# Binding the edge of a DUF2007 β-sheet

A tryptophan marks this site on a DUF2007 domain-containing protein from Burkholderia. It lies in a β-sheet, near a valine-rich edge strand, and three side chains of the starting 93-residue minibinder meet it. All structures and binding effects described here are computed predictions, and none has been measured.

Target sequence: MKVDIVYPDRMVWVIAEESKVTVVMALDDFADAGYSVKARTLGIALDSSLGYVEIPCSRQQAENILTHIGWDLSRLHVHYH

Starting binder: QELERAKLSRFFKNELVMIARRRIELDDGRPLYVTIYIFRIPRPDPFGPPKYLVIIPLRVGDHIIIFIFRDVSENEIPDLARRAKRQLDRKQQ

This is the structural model for those sequences.
């Protein structure tokens, strides 16, 4: 899984090659981030009232994606259960 | 449809208000038909203009590219398919 940021619009491309899916959204739309250990998914919240996008990946992939886009890993909520 | 392949969470609590279809012209003259899903966003300011969540899936070969535009005003919606195509073109540079 890969992540790119396309300028000048700062659109983040999250590319899941194994699933043949790519999600594209503005970096400014990232409100919160969580990783579910049980589901093995990175969740990116658009807004508390809008819902969120789940992306299948390992925890290491999730941390790499978030670091690549400049997200503070201390703001990554890891759900063990 | 295409959103199911993405295995995306369906936690959107927003009202789906329209499914629009748009035709845009590719650089080689071929048409690209896009489906545009438009959801109304809950508004904390009841006097402000309405805001929308717009999702545009594009199929490219066997791959699905899902564009998500948050906090979109009504007058921006007609141009979103062209904006999505422009992003695709930039990525392929």
């Amino acid at each position: 899984m890969k992540v790119d940021i396309v300028y000048p619009d700062r659109m983040v491309w999250v590319i899941a090659e194994e699933s043949k899916v790519t999600v594209v959204m503005a970096l400014d739309d990232f409100a919160d981030a969580g990783y579910s250990v049980k589901a093995r998914t990175l969740g990116i919240a658009l807004d508390s009232s809008l819902g969120y996008v789940e992306i299948p990946c390992s925890r290491q992939q999730a941390e790499n994606i978030l670091t690549h886009i400049g997200w503070d890993l201390s703001r990554l909520h890891v759900h063990y259960h | 449809q295409e959103l199911e392949r993405a295995k995306l969470s369906r936690f959107f609590k927003n009202e789906l208000v329209m499914i629009a279809r748009r035709r845009i012209e590719l650089d080689d003259g071929r048409p690209l038909y896009v489906t545009i899903y438009i959801f109304r966003i809950p508004r904390p300011d009841p006097f402000g203009p309405p805001k929308y969540l717009v999702i545009i899936p594009l199929r490219v070969g066997d791959h699905i590219i899902i564009f998500i535009f948050r906090d979109v005003s009504e007058n921006e919606i007609p141009d979103l398919a062209r904006r999505a195509k422009r992003q695709l073109d930039r990525k392929q540079q």

The binder's strand 4 pairs with the target's K20–V24 edge, setting binder I65 and F67 against that tryptophan, W13. Helix 2 reaches the target's D4, D9 and W13, while helix 1 lies by its V21, Y52 and V53. Every replacement is made in the binder, starting from the best design so far, called the incumbent.

## The paired strand

I66L alters a residue whose backbone hydrogen-bonds to target T22 and V24. With it, the incumbent is predicted to be matched as a binder, and so stays. Leucine keeps both bonds, which need no particular side chain.

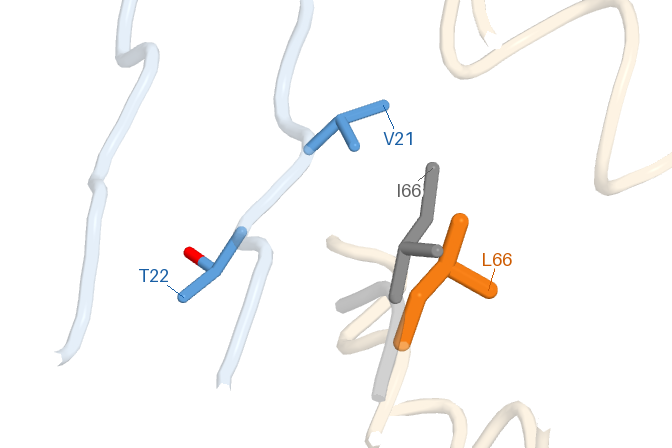
I66L beside target V21 and T22, with the old side chain gray, the new one orange and target residues blue. Each close-up shows one of several predicted models, with close polar atoms joined by dashes; the description keeps to bonds found in a majority of the models.

I64V shortens a residue paired through its backbone with target K20 and T22. It likely leaves complex formation unaffected. The pairing persists, and binder H63 gains contact with target E17. Valine, β-branched like isoleucine, presumably suits the strand equally well.

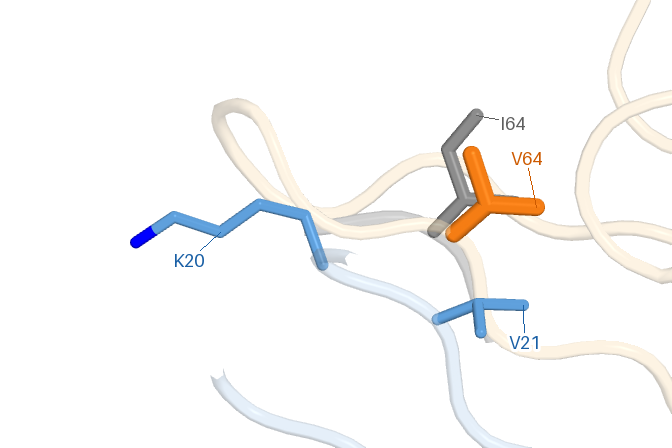
I64V with target K20 and V21.

L53E+I66L combines the position 66 replacement with one at L53, which has no steady target contact. Of the two designs, the incumbent is the better predicted binder. E53 grazes target L50, binder I41 leaves that leucine, and binder R70 loses its salt bridge to target D29. Since I66L alone is neutral, suspicion falls on the charge placed near a hydrophobic residue.

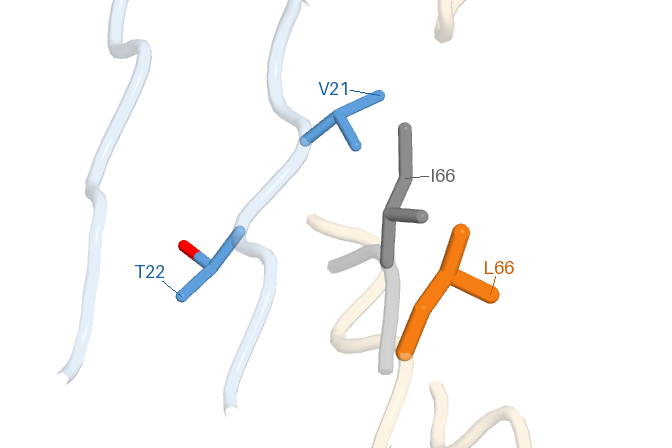
I66L with target V21 and T22.

In R5D+S9R+H63F+I66L, the old R5 brushes target S19–V21, S9 has no steady partner, and I66 pairs as before. H63 rests on target K20 and V21, hydrogen-bonding to the V21 backbone and T22. The set is predicted to be unfavorable for binding. F63 contacts target E17, K20 and V21 but cannot make those bonds. That may contribute, as may the altered charges on helix 1.

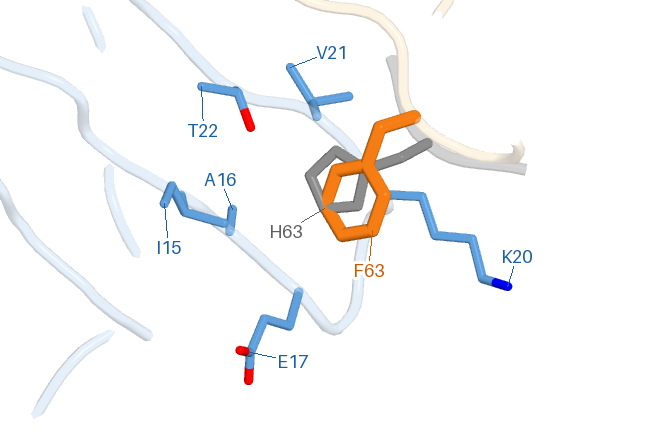
H63F amid target I15–E17 and K20–T22.

## The strand ends and the L50 loop

I64T+R70S changes both ends of the pairing. I64 bonds to the target backbone, while R70 forms salt bridges with target D29 and D47 and lies against L46 and L50. The predicted verdict is greatly improved binding, and this variant becomes the incumbent.

T64 preserves the pairing, and S70 touches target D29 and L46 without salt bridges. Binder F11, P42 and I68 gain contacts with target E54, L50 and M25, respectively. Removing a long side chain may let the surfaces settle together, though neither replacement is tested alone.

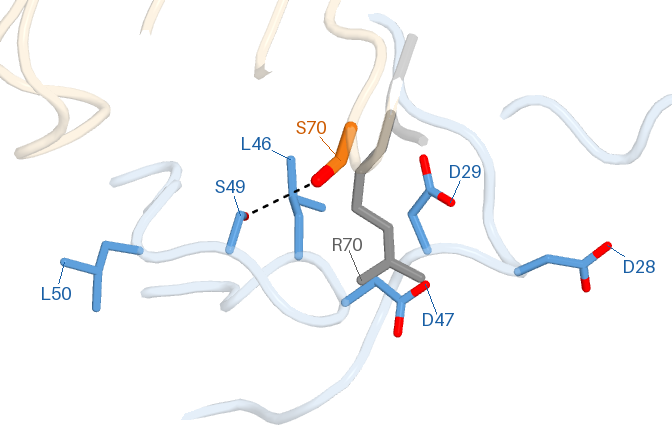
R70S near target D28, D29, L46, D47, S49 and L50.

F11I+D62I+I68K+K91R involves four contact residues. F11 meets target Y52–E54, D62 forms a salt bridge with target K20, I68 covers target V23, M25 and L46, and K91 meets target D4, V6 and W13. If the set goes ahead, the incumbent is expected to be by far the better binder. No reliable bound arrangement emerges. Forcing lysine into I68's hydrophobic patch is one plausible cause.

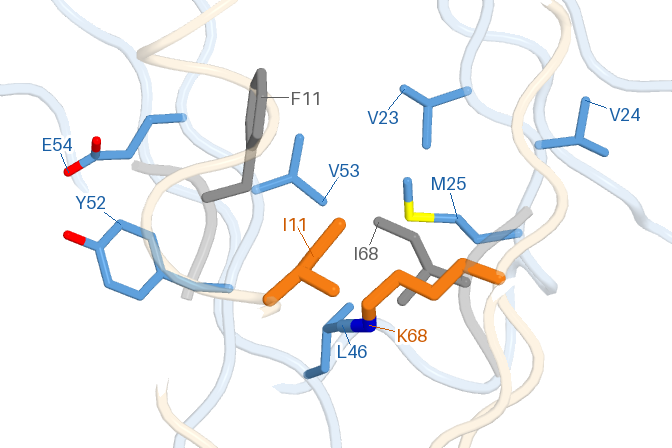
I68K and F11I with target V23–M25, L46 and Y52–E54.

F11V+F12N+D62S+I65L revisits F11 and D62 with their contacts intact. It also changes F12, which brushes target Y52, and I65, which rests on target W13 and T22. It likely leaves complex formation about as favorable, and the incumbent stays. The binder shifts: V11 and N12 graze target L50, the K20 salt bridge disappears, and L65 keeps its partners. New contact between binder L53 and target L50 may partly compensate.

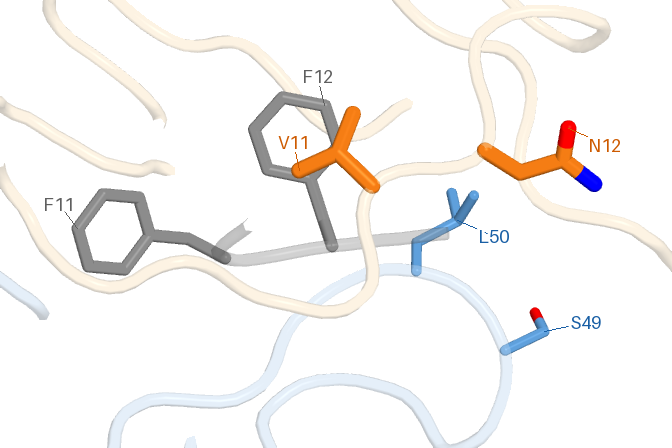
F11V and F12N near target S49 and L50, with the old binder laid onto the new pose.

K13R replaces a lysine that only skims target L50. Neither the variant nor the incumbent is predicted to be the better binder. R13 reaches target Y52, but the extra contact apparently adds little.

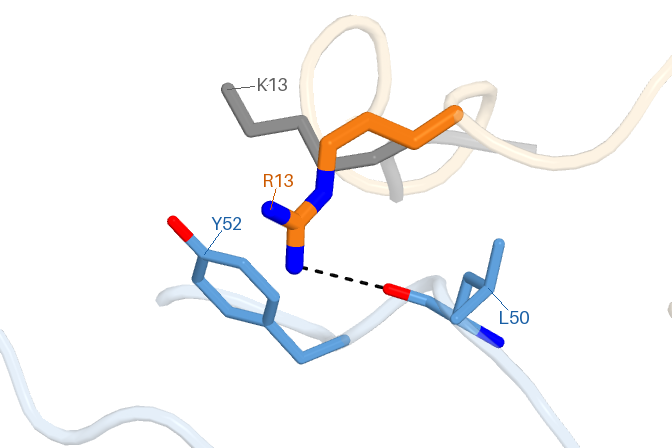
K13R with target L50 and Y52.

F11K+F12M+I41Q+D62W removes the same two phenylalanines by target Y52, the aspartate paired with target K20, and an isoleucine grazing target S48. It is predicted to be strongly unfavorable for binding. All four newcomers make only glancing contacts, and binder P42 leaves target L50. Similar losses at 11 and 62 were tolerated earlier, so the nature of the new side chains, or the change at 41, probably matters.

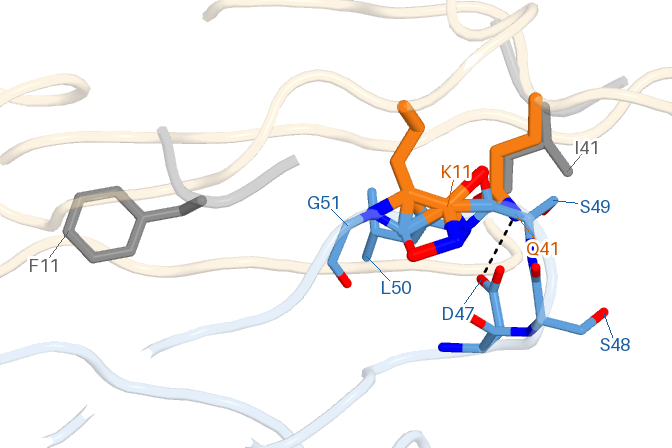
F11K and I41Q by target D47–G51, with the old binder laid onto the new pose.

K13R+P42E+H63Y+K91Q alters two residues touching target L50, K13 lightly and P42 fully. H63 contacts target K20–T22, and K91 meets target D4, V6 and W13. The computed verdict is much worsened binding. E42 merely grazes target S49, Y63 trades the hydrogen bond to target T22 for one to E17, and Q91 retains only W13. K13R alone is neutral, so the other three are the likelier causes.

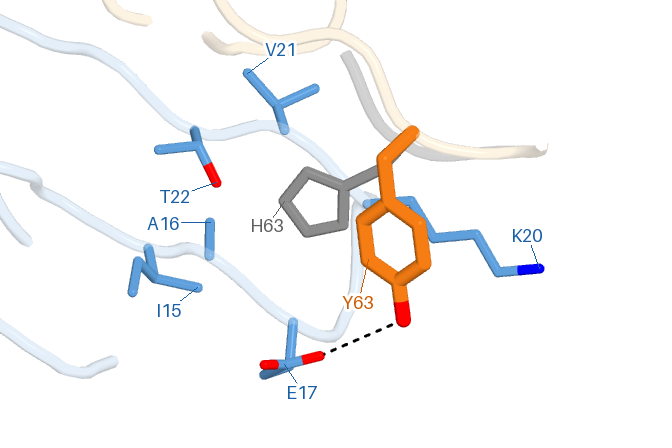
H63Y amid target I15–E17 and K20–T22.

## The face of helix 1

In Q1N+A6R+R10S+I66L, the old Q1 and A6 have no steady contacts, R10 brushes target E54, and I66 pairs with the edge strand. With these replacements, the incumbent is predicted to be outperformed, and the variant takes its place. S10 hydrogen-bonds to the target Y52 backbone, L66 adds contact with target V21, and binder S70 bonds to target D47. A small serine may let the helix approach more closely, but its share is not isolated.

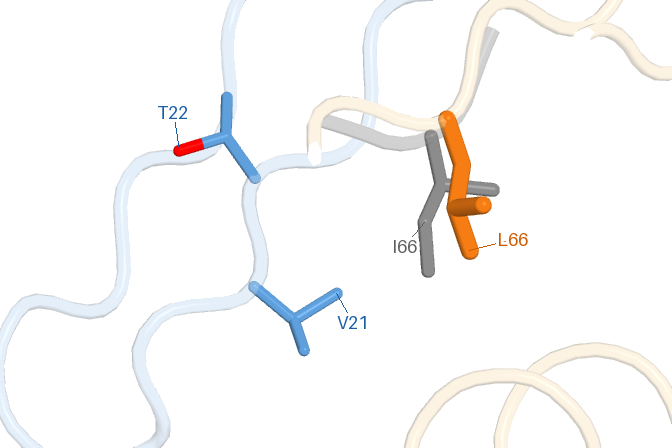
I66L with target V21 and T22.

K7I replaces a lysine lying against target V21. It likely favors complex formation, and is carried forward. I7 rests on target V53, while binder L3 reaches target P56, binder N1 bonds to the target S19 backbone, and binder R6 forms a salt bridge with target E54. A hydrophobic side chain suits this valine-lined surface and seems to seat the whole helix better.

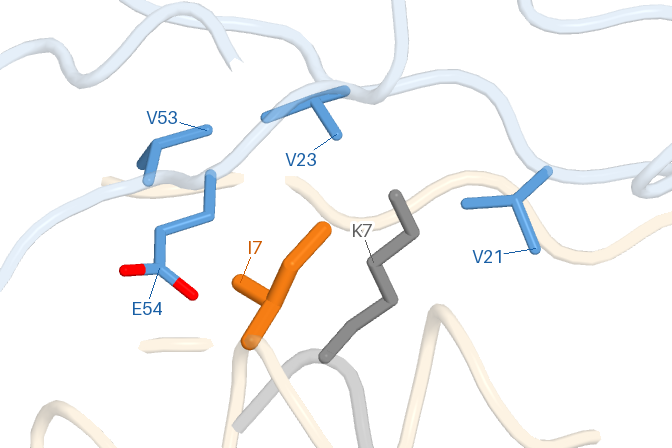
K7I among target V21, V23, V53 and E54.

## Helix 2 and the polar rim

In L53T+L66R+Q87E+K91W, the old L53 skims target S49 and L66 pairs with the edge strand. Q87 hydrogen-bonds to target D9, and K91 forms its salt bridge with target D4. Of the two designs, the incumbent is by far the better predicted binder. T53 and R66 keep their predecessors' contacts, but E87 brings like charge close to D9. W91 covers target V6, W13 and I15 without the salt bridge. A poorer charge match to these aspartates is a reasonable explanation.

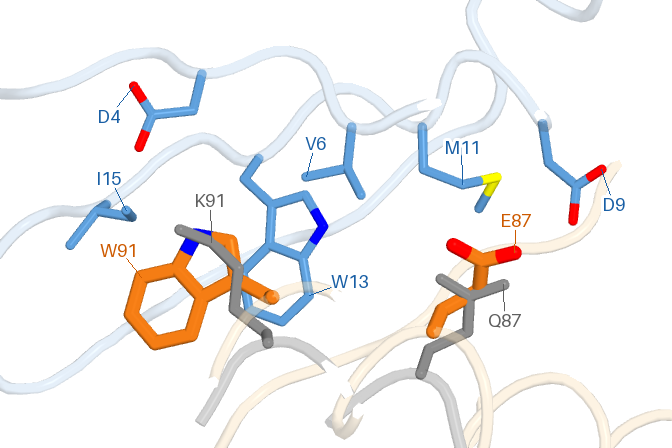
K91W and Q87E with target D4, V6, D9, M11, W13 and I15.

E4A+N14G+I41L+K91R changes K91 again, along with E4, which grazes target V21, and I41, which rests on target S49. N14 contacts target L50 and bonds to its backbone. The set is expected to be strongly unfavorable for binding. A4 meets V21, L41 moves to target D47, and R91 keeps D4 and W13 but loses V6. G14 loses the hydrogen bond, and binder F11 and P42 lose target Y52 and S48, suggesting a looser hold on the loop.

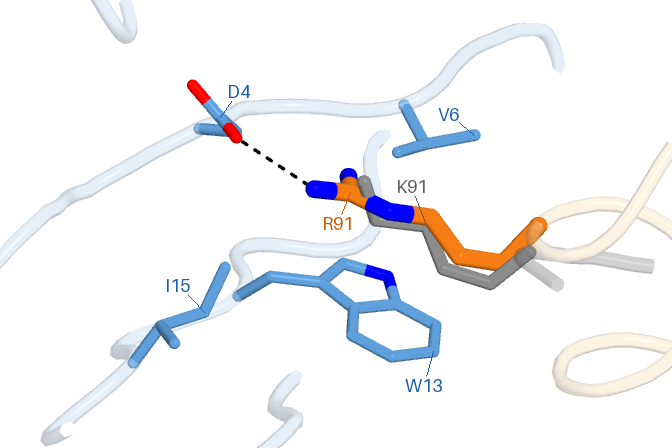
K91R with target D4, V6, W13 and I15.

N1E+R6N replaces the residues bonded to target S19 and E54. The predicted verdict is sharply worsened binding. Neither newcomer makes a steady contact, and binder F11 and N14 lose interactions with target Y52 and L50. The two polar links probably help position helix 1, and the more negative charge may also suit this acidic target poorly.

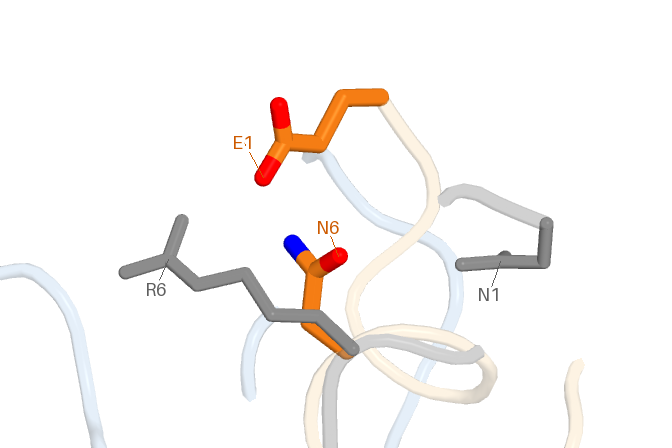
N1E and R6N, with the old binder laid onto the new pose and no target residue close enough to draw.

D62S+H63F changes two residues lying against target K20, with D62 supplying a salt bridge. If it goes ahead, the incumbent is predicted to remain the better binder. S62 scarcely reaches K20, and although F63 contacts target E17, K20 and V21, binder R6 loses its bridge to target E54. D62S was tolerated in another combination, which casts suspicion on H63F without isolating it.

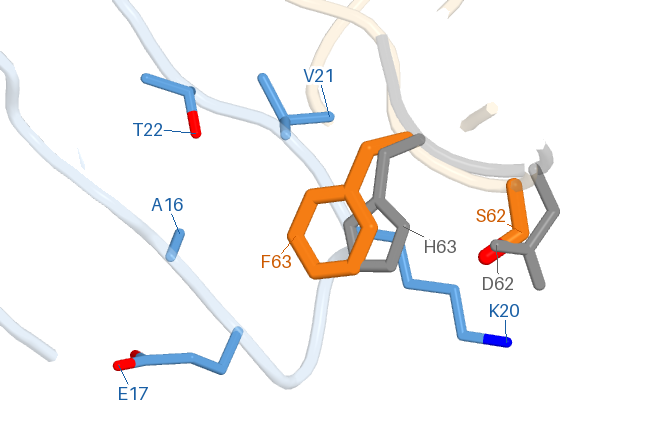
H63F and D62S with target A16, E17 and K20–T22.

## The whole interface

The best design carries Q1N+A6R+K7I+R10S+I64T+I66L+R70S. It is predicted to bind far better than the start, with a confidently modelled interface.

Final binder: NELERRILSSFFKNELVMIARRRIELDDGRPLYVTIYIFRIPRPDPFGPPKYLVIIPLRVGDHTILFIFSDVSENEIPDLARRAKRQLDRKQQ

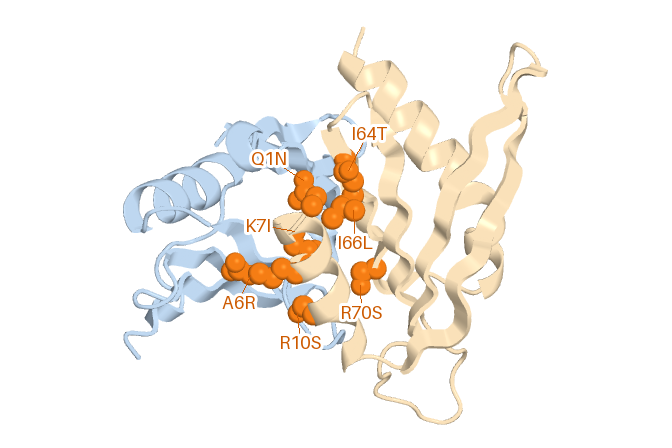
The final complex, with the target pale blue, the binder pale orange and side chains that differ from the start as orange spheres.

The predictions favor a binder that pairs with the target's K20–V24 edge through the backbones of positions 64, 66 and 68, with modest side-chain changes tolerated at 64 and 66. They favor hydrophobic residues at 65 and 67 over target W13, and at 68 against target V23 and L46. Threonine at 64 together with a small serine at 70 outperforms the original pair, despite the lost salt bridges.

On helix 1, the best-isolated preference is isoleucine over lysine at 7, facing target V53. Around it, the models favor polar partners: N1 for target S19, R6 for target E54, and S10 and N14 for the backbone at target Y52 and L50. On helix 2, they favor keeping Q87 and K91 opposite the target's aspartates.

The changes to avoid, judged mostly from combinations, are a charge at 53 or 68, an acid at 87, phenylalanine or tyrosine at 63, and the loss of P42, N14 or the N1 and R6 pair.